The nanobody covered a largely helical surface of an anti-sigma-28 factor FlgM C-terminal domain-containing protein from Micrococcales. Two helical stretches presented a patch of valine, leucine and isoleucine side chains, bordered by many acidic residues and a few arginines.

Target sequence: MATDEQQRPENDDDEAVDQVIDEVRDDIRHGHVEDDVSHVLDERLEEAGMHLRPEVVEDLAEQIENDVSI

Starting nanobody: QVQLVESGGALVQPGGSLRLSCAASGFLSHILLMRWYRQAPGKEREWVAGILIRDGGTSYEDSVEGRFTISRDDARNTVYLQMNSLKPEDTAVYYCAALQRDSSGDWPYYWGQGTQVTVSS

Predicted complex (target, then binder):
């Protein structure tokens, strides 16, 4: 499933989304998320220039929240 | 766009195990998340498990956590759902879904046709 060219740092929304997800997950693990994860994720995606549909953001937030459980 | 084909569904007794497969083919780039969903007769489709493709992070719906395991085999472009300790309430059609960016920059889900799991004594 890996995309060979998606490892490049250019104007690839995939890589940008992955990086935001990684950062939010790290913040959750370190206790640095004080608001709803879906809201934080949406804000950071928009700050990075990405607009994802609300239902997608909610699914990603749910995925990340469950992922960080030990 | 990606094409998904599920397999492995069967009739099993309570307490039994099954492994479902979701084989991905076609355009495999830009897949962010793969998930399993299920739909029992007369019910809405519900999420079961998910895996983030790039880093392998997994998550589960509460009622299956500890019993089901999602995993992937990148060499075969396949995602698996190992289902243990099956219960009658797990009876459903199981669907694989991929969240994949399209050419317009949107992130639709793409779905397989489903595979039937029946848990019955």
């Amino acid at each position: 499933m890996a995309t060979d060219e998606q490892q490049r740092p250019e104007n690839d929304d995939d890589e940008a989304v992955d990086q935001v997800i990684d950062e939010v997950r790290d913040d959750i693990r370190h206790g640095h998320v004080e608001d709803d994860v879906s809201h934080v994720l949406d804000e950071r995606l928009e700050e990075a220039g990405m607009h994802l549909r609300p239902e997608v953001v909610e699914d990603l937030a749910e995925q990340i929240e469950n992922d960080v459980s030990i | 766009q990606v094409q998904l084909v599920e397999s492995g569904g069967a009739l099993v007794q309570p307490g039994g195990s099954l492994r479902l497969s979701c084989a991905a083919s076609g355009f495999l780039s830009h897949i962010l998340l793969m998930r399993w969903y299920r739909q029992a007769p007369g019910k809405e489709r519900e999420w079961v498990a998910g895996i983030l493709i790039r880093d392998g992070g997994t998550s589960y719906e509460d009622s299956v956590e500890g019993r089901f395991t999602i995993s992937r085999d990148d060499a075969r472009n396949t995602v698996y759902l190992q289902m243990n300790s099956l219960k009658p309430e797990d009876t459903a059609v199981y669907y694989c879904a991929a969240l994949q960016r399209d050419s317009s920059g949107d992130w639709p889900y793409y779905w397989g046709q489903g595979t039937q799991v029946t848990v019955s004594s």

All structures and effects on binding described here were computed from a model's assessment of the interface, and none was measured. Positions are numbered sequentially along each chain, without an antibody numbering scheme. Each variant was built on and compared with the template, the best design up to that point, and all substitutions were in the binder.

## Variant 1: positions 50 and 99

G50->N + L99->Y made predicted binding far weaker. In the template, the backbone of G50 in CDR2 hydrogen-bonded to target Q63, and L99 in CDR3 rested against target V56. Both replacements added bulk and may have crowded the interface, but the variant could not be placed reliably enough to tell.

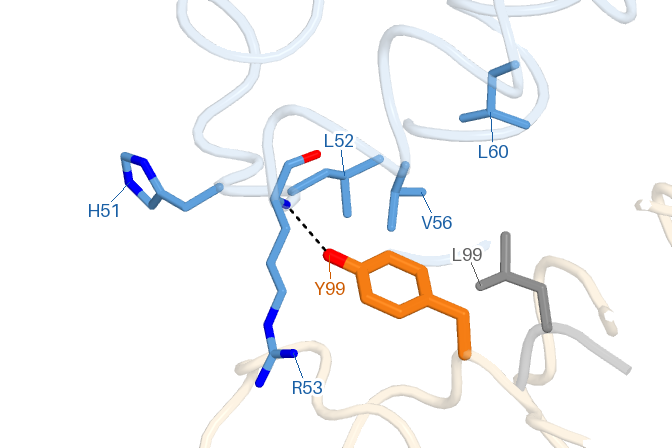
L99->Y near target L52, V56 and L60, with the old side chain in gray, the new one in orange and target residues in blue. In every panel, a dashed line is a polar contact in that particular model; the text follows the consensus of the predictions, so the two can differ.

## Variant 2: positions 32, 52 and 107

L32->F + L52->F + W107->Y came out behind in the prediction. L32 in CDR1 had touched target V17, I21 and L60, whereas F32 kept V17 and otherwise met acidic D14 and D18. Binder F52 added target R25 and I64, and Y107 traded target V56 for V17. Moving a hydrophobic side chain toward carboxylates was a plausible cost, though this variant alone could not assign blame.

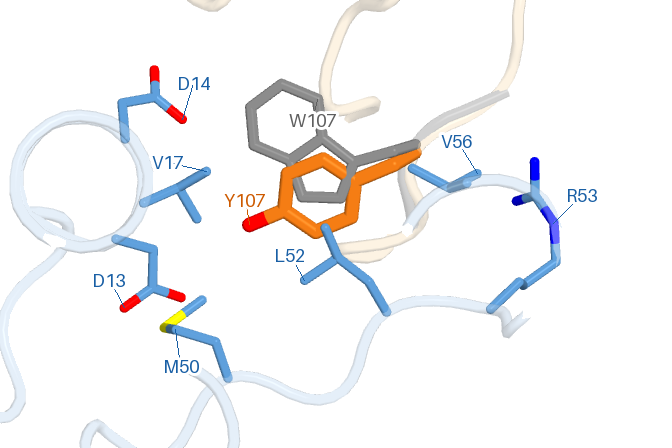
W107->Y beside target V17, L52, R53 and V56.

## Variant 3: positions 50 and 55

The predicted effect of G50->M + D55->L was strongly negative. Binder D55 had formed a salt bridge with target R25 while lying near the like charges of D22 and D67. Leucine removed both attraction and repulsion, and methionine demanded room where glycine had needed none. No dependable binding arrangement emerged to separate these effects.

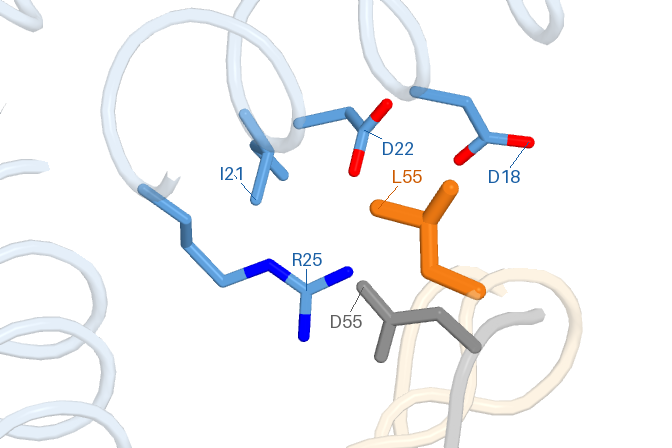
D55->L near target I21, D22 and R25.

## Variant 4: positions 35 and 52

R35->H + L52->H was predicted to impair binding severely. Binder R35 had paired with target D59 and E62, and binder L52 had lain against target I21 and Q63. Histidine, being shorter than arginine, mostly uncharged and more polar than leucine, may have suited neither role, but the modelled complex was too uncertain to interpret.

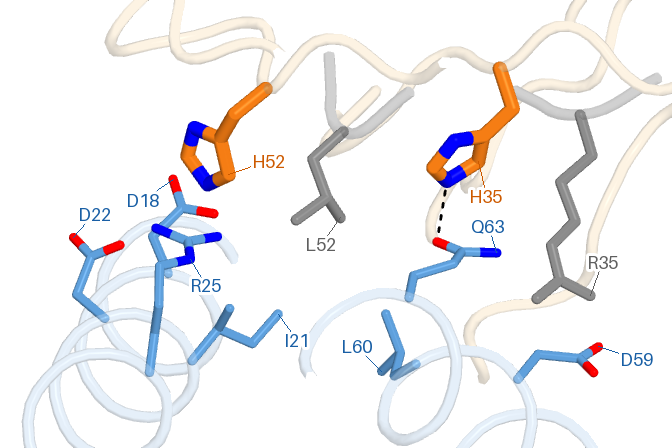
R35->H and L52->H with target I21, D59 and Q63.

## Variant 5: position 107

W107->Y alone left predicted binding about the same. Tyrosine preserved the contact with target L52 and the backbone hydrogen bond to R53, lost V56 and gained a hydrogen bond to D14. Either aromatic ring appeared adequate here, and the starting design remained the template.

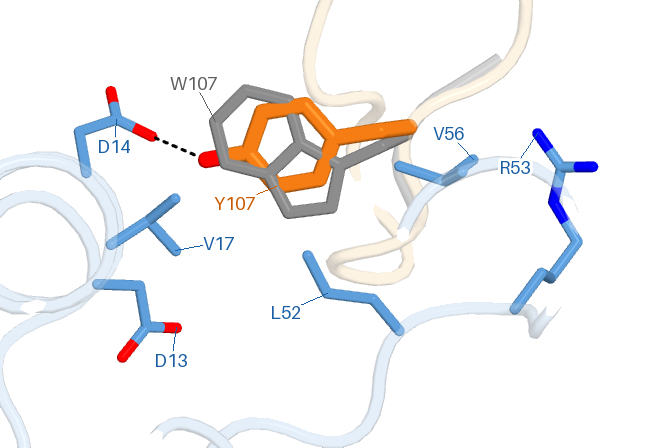
W107->Y among target D14, L52, R53 and V56.

## Variant 6: position 30

H30->S made predicted binding stronger. Histidine in CDR1 had both pressed against target D14 and hydrogen-bonded to it, while serine kept only the bond. A small hydroxyl may have served the carboxylate more easily, although the contacts did not clearly explain the gain. This variant became the template.

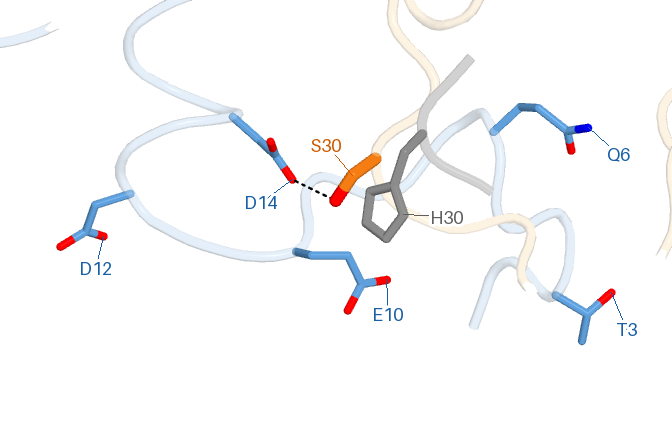
H30->S near target E10 and D14.

## Variant 7: positions 30, 101 and 108

S30->N + R101->K + P108->H fell far behind in the prediction. N30 touched target D14 without serine's hydrogen bond, and the salt bridge from position 101 moved from target D14 to D13. Position 108 still only grazed target R53. The binder also shifted, and its L32 lost target I21, suggesting that changes at the acidic edge had disturbed the hydrophobic patch.

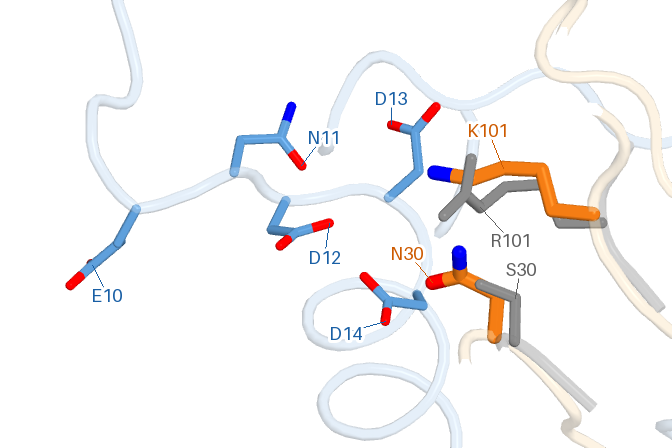
S30->N and R101->K beside target D13 and D14.

## Variant 8: positions 29 and 59

With S29->Y + S59->Y, predicted binding was much weaker. Binder S29 had no consistent target partner, but S59 had hydrogen-bonded to target Q63 and nestled against Q63 and N66. A large ring might not have fitted there, although neither substitution was isolated and the binder's placement was unreliable.

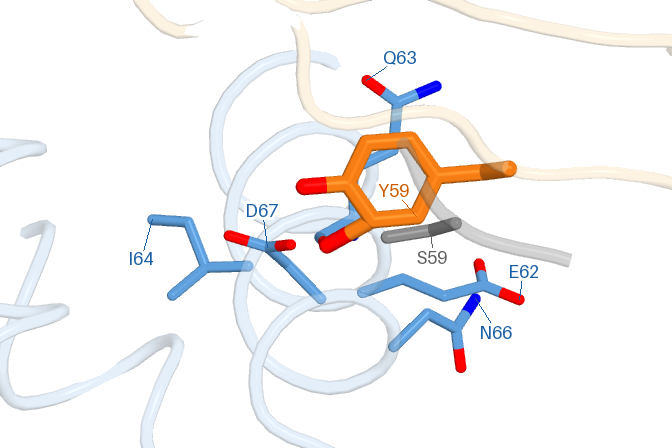
S59->Y next to target Q63 and N66.

## Variant 9: positions 35, 54 and 59

R35->L + R54->S + S59->T had a large negative predicted effect. The two arginines had supplied salt bridges, R35 to target D59 and E62 and R54 to target D18. Losing both charges against an acidic surface was a likely cost, while threonine kept a hydroxyl but added a methyl group. The model settled on no convincing complex.

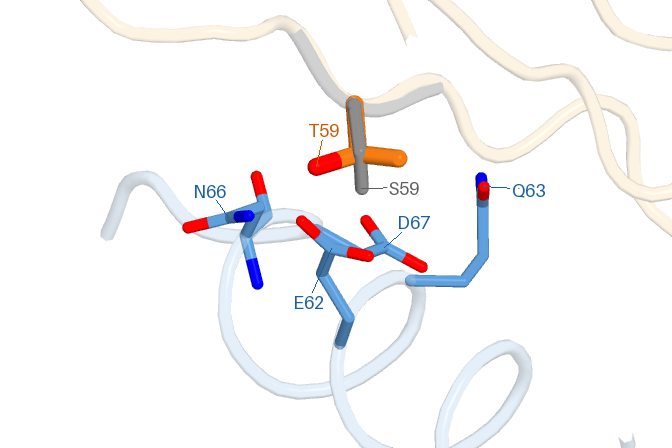
S59->T near target Q63 and N66, with the variant laid onto the template's pose.

## Variant 10: position 101

The predicted effect of R101->N was neutral. A hydrogen bond replaced the salt bridge to target D14. Elsewhere, binder D106 gained a backbone hydrogen bond to target R53 and W107 reached target D14 and V17, while R35 lost its bond to the backbone of target D59. These changes may have balanced out, and the template kept R101.

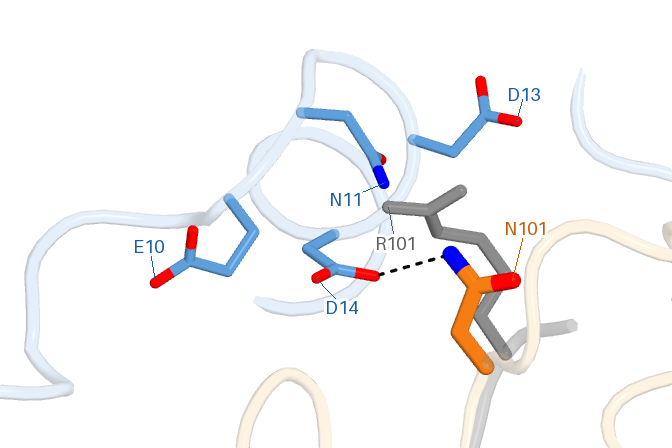
R101->N beside target D13 and D14.

## Variant 11: position 32

L32->K was predicted to impair binding. Lysine gained a salt bridge to target D18 and a hydrogen bond to the D14 backbone, but gave up I21 and L60 as the binder shifted. Like phenylalanine earlier, it sat toward the acidic border. The new polar contacts apparently did not compensate for leucine's hydrophobic fit.

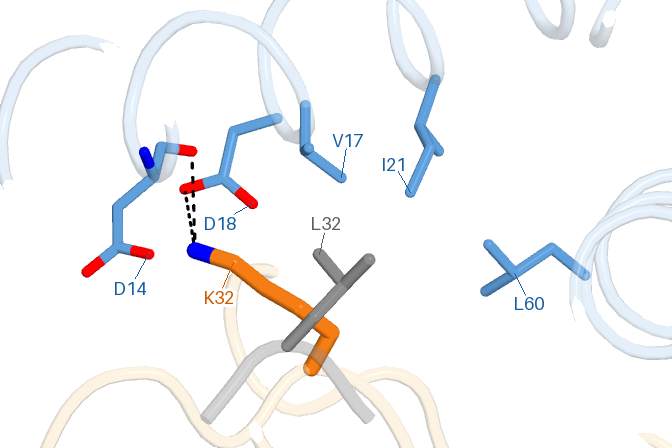
L32->K among target V17, D18, I21 and L60.

## Variant 12: positions 52 and 107

L52->F + W107->Y came out ahead in the prediction and was carried forward. Binder F52 retained target I21 and Q63 and added L60 and I64, covering more of the hydrophobic patch. Y107 kept target L52 and R53 and added V17. Target Q63 gained a hydrogen bond from binder R35 and lost one from G57.

Since W107->Y had been neutral earlier, F52 was the likelier contributor, though it was never tested alone. The result also cast suspicion on L32->F in variant 2, with the caveat that the templates differed at position 30.

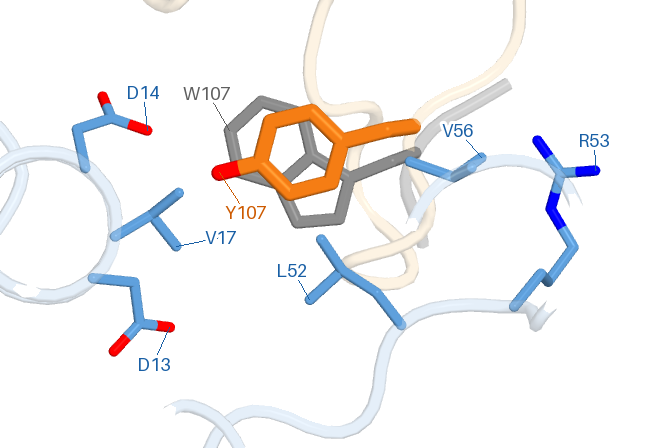
W107->Y with target V17, L52 and R53.

## Variant 13: positions 35, 54 and 59

R35->N + R54->Y + S59->Y left predicted binding far weaker. Both arginines were again removed, along with a serine that now hydrogen-bonded to the target backbone at Q63, N66 and D67. Lost charge pairing and added bulk were both plausible causes, but there was no trustworthy structure to distinguish them.

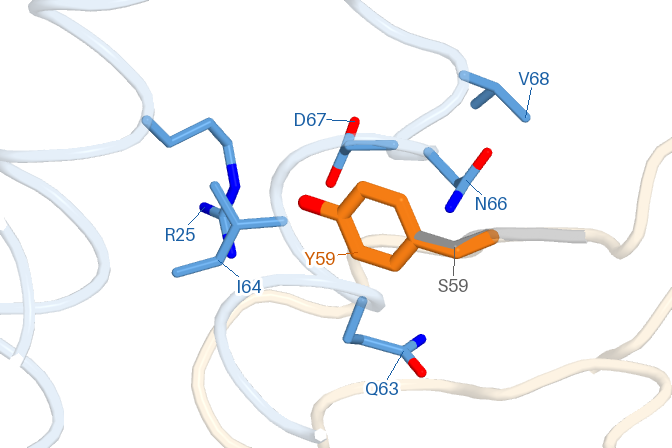
S59->Y near target Q63, N66 and D67, with the variant superimposed on the template's pose.

## Variant 14: positions 55, 57 and 104

D55->K + G57->Y + S104->D was predicted to improve binding, and all three entered the template. D55 had paired with target R25 but sat close to negatively charged D22, with which K55 now formed a salt bridge. Where G57 had only brushed the target, Y57 hydrogen-bonded to D22 and leaned on D22 and R25. Position 104 made no lasting contact before or after.

The binder shifted, its R101 gaining a salt bridge to target D13 and its L32 losing target I21. A better match around target D22 was a reasonable explanation, although no single substitution could be credited.

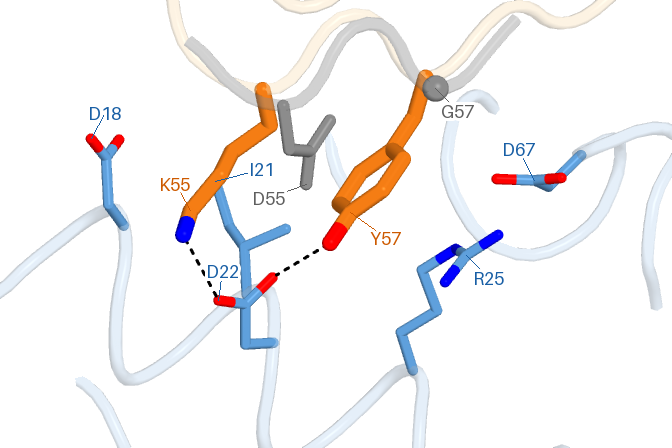
D55->K and G57->Y near target D18, D22 and R25.

## Variant 15: position 30

The reversal S30->H left predicted binding essentially unchanged. Serine had hydrogen-bonded to target E10 and D14, whereas histidine bonded to and rested against D14. Serine's earlier advantage therefore seemed to depend on the surrounding design. The template kept S30.

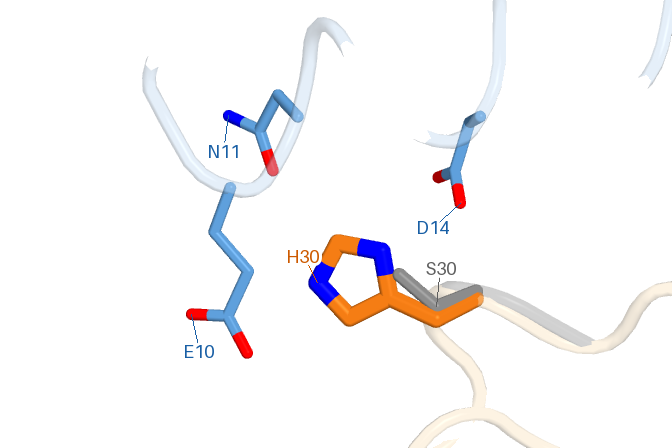
S30->H beside target E10 and D14.

## Variant 16: position 32

L32->V made predicted binding much weaker. The shorter valine still touched target V17 but no longer reached L60, and binder R54 lost its salt bridge to target D14. All three replacements tried at position 32 had lost target L60, suggesting that leucine's reach and shape mattered beyond hydrophobicity alone.

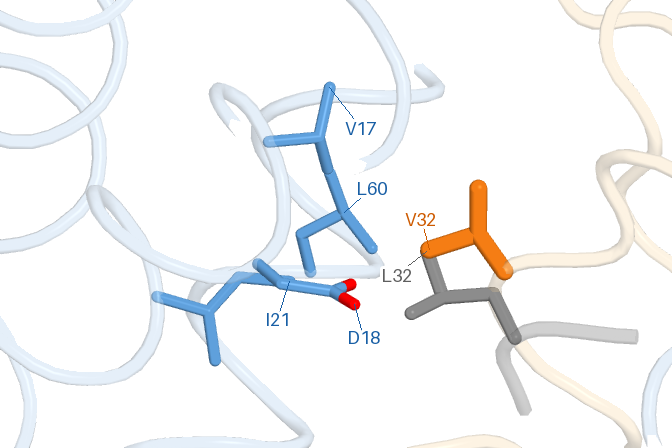
L32->V with target V17, I21 and L60.

## Variant 17: position 108

P108->Q came out level in the prediction and was not kept. Both residues merely skimmed target R53, so this position probably contributed little to the interface.

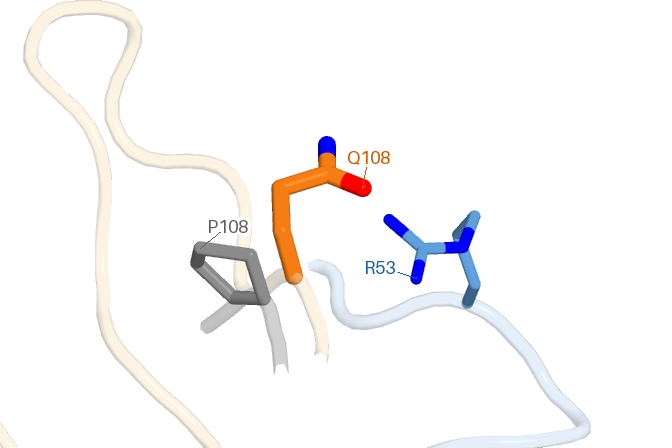
P108->Q near target R53.

## The final design and what the target favored

Variant 14 was the best design overall, with predicted binding far stronger than at the start. It carried H30->S + L52->F + D55->K + G57->Y + S104->D + W107->Y, and its interface was modelled with confidence.

Final nanobody: QVQLVESGGALVQPGGSLRLSCAASGFLSSILLMRWYRQAPGKEREWVAGIFIRKGYTSYEDSVEGRFTISRDDARNTVYLQMNSLKPEDTAVYYCAALQRDSDGDYPYYWGQGTQVTVSS

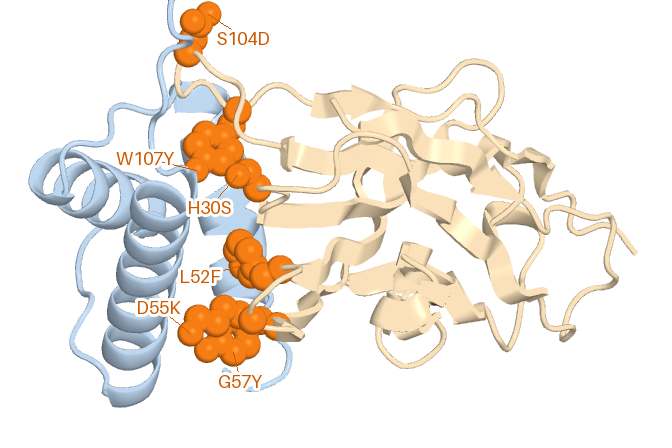
The final complex, with the target in pale blue, the binder in pale orange and side chains that differ from the start as orange spheres.

The predictions favored a closely fitted hydrophobic center: leucine at binder position 32 against target V17 and L60, and phenylalanine at 52 across target I21, L60 and I64. Binder L99 covered target V56 and L60, and either tryptophan or tyrosine served at 107 against target L52.

Around that center, they favored positive charges and hydrogen-bond donors facing the acids. Binder R35 met target D59 and E62, R54 met target D14 and D18, and K55 and Y57 met target D22. Small residues at binder positions 50 and 59 lay close to target Q63. Much of this evidence came from combined substitutions, so it supported the pattern more firmly than any one residue. Positions 30, 101 and 108 each tolerated an alternative.

The predictions argued against replacing binder L32, even with another hydrophobic residue, and against combinations that removed R35 or R54 or enlarged G50 or S59.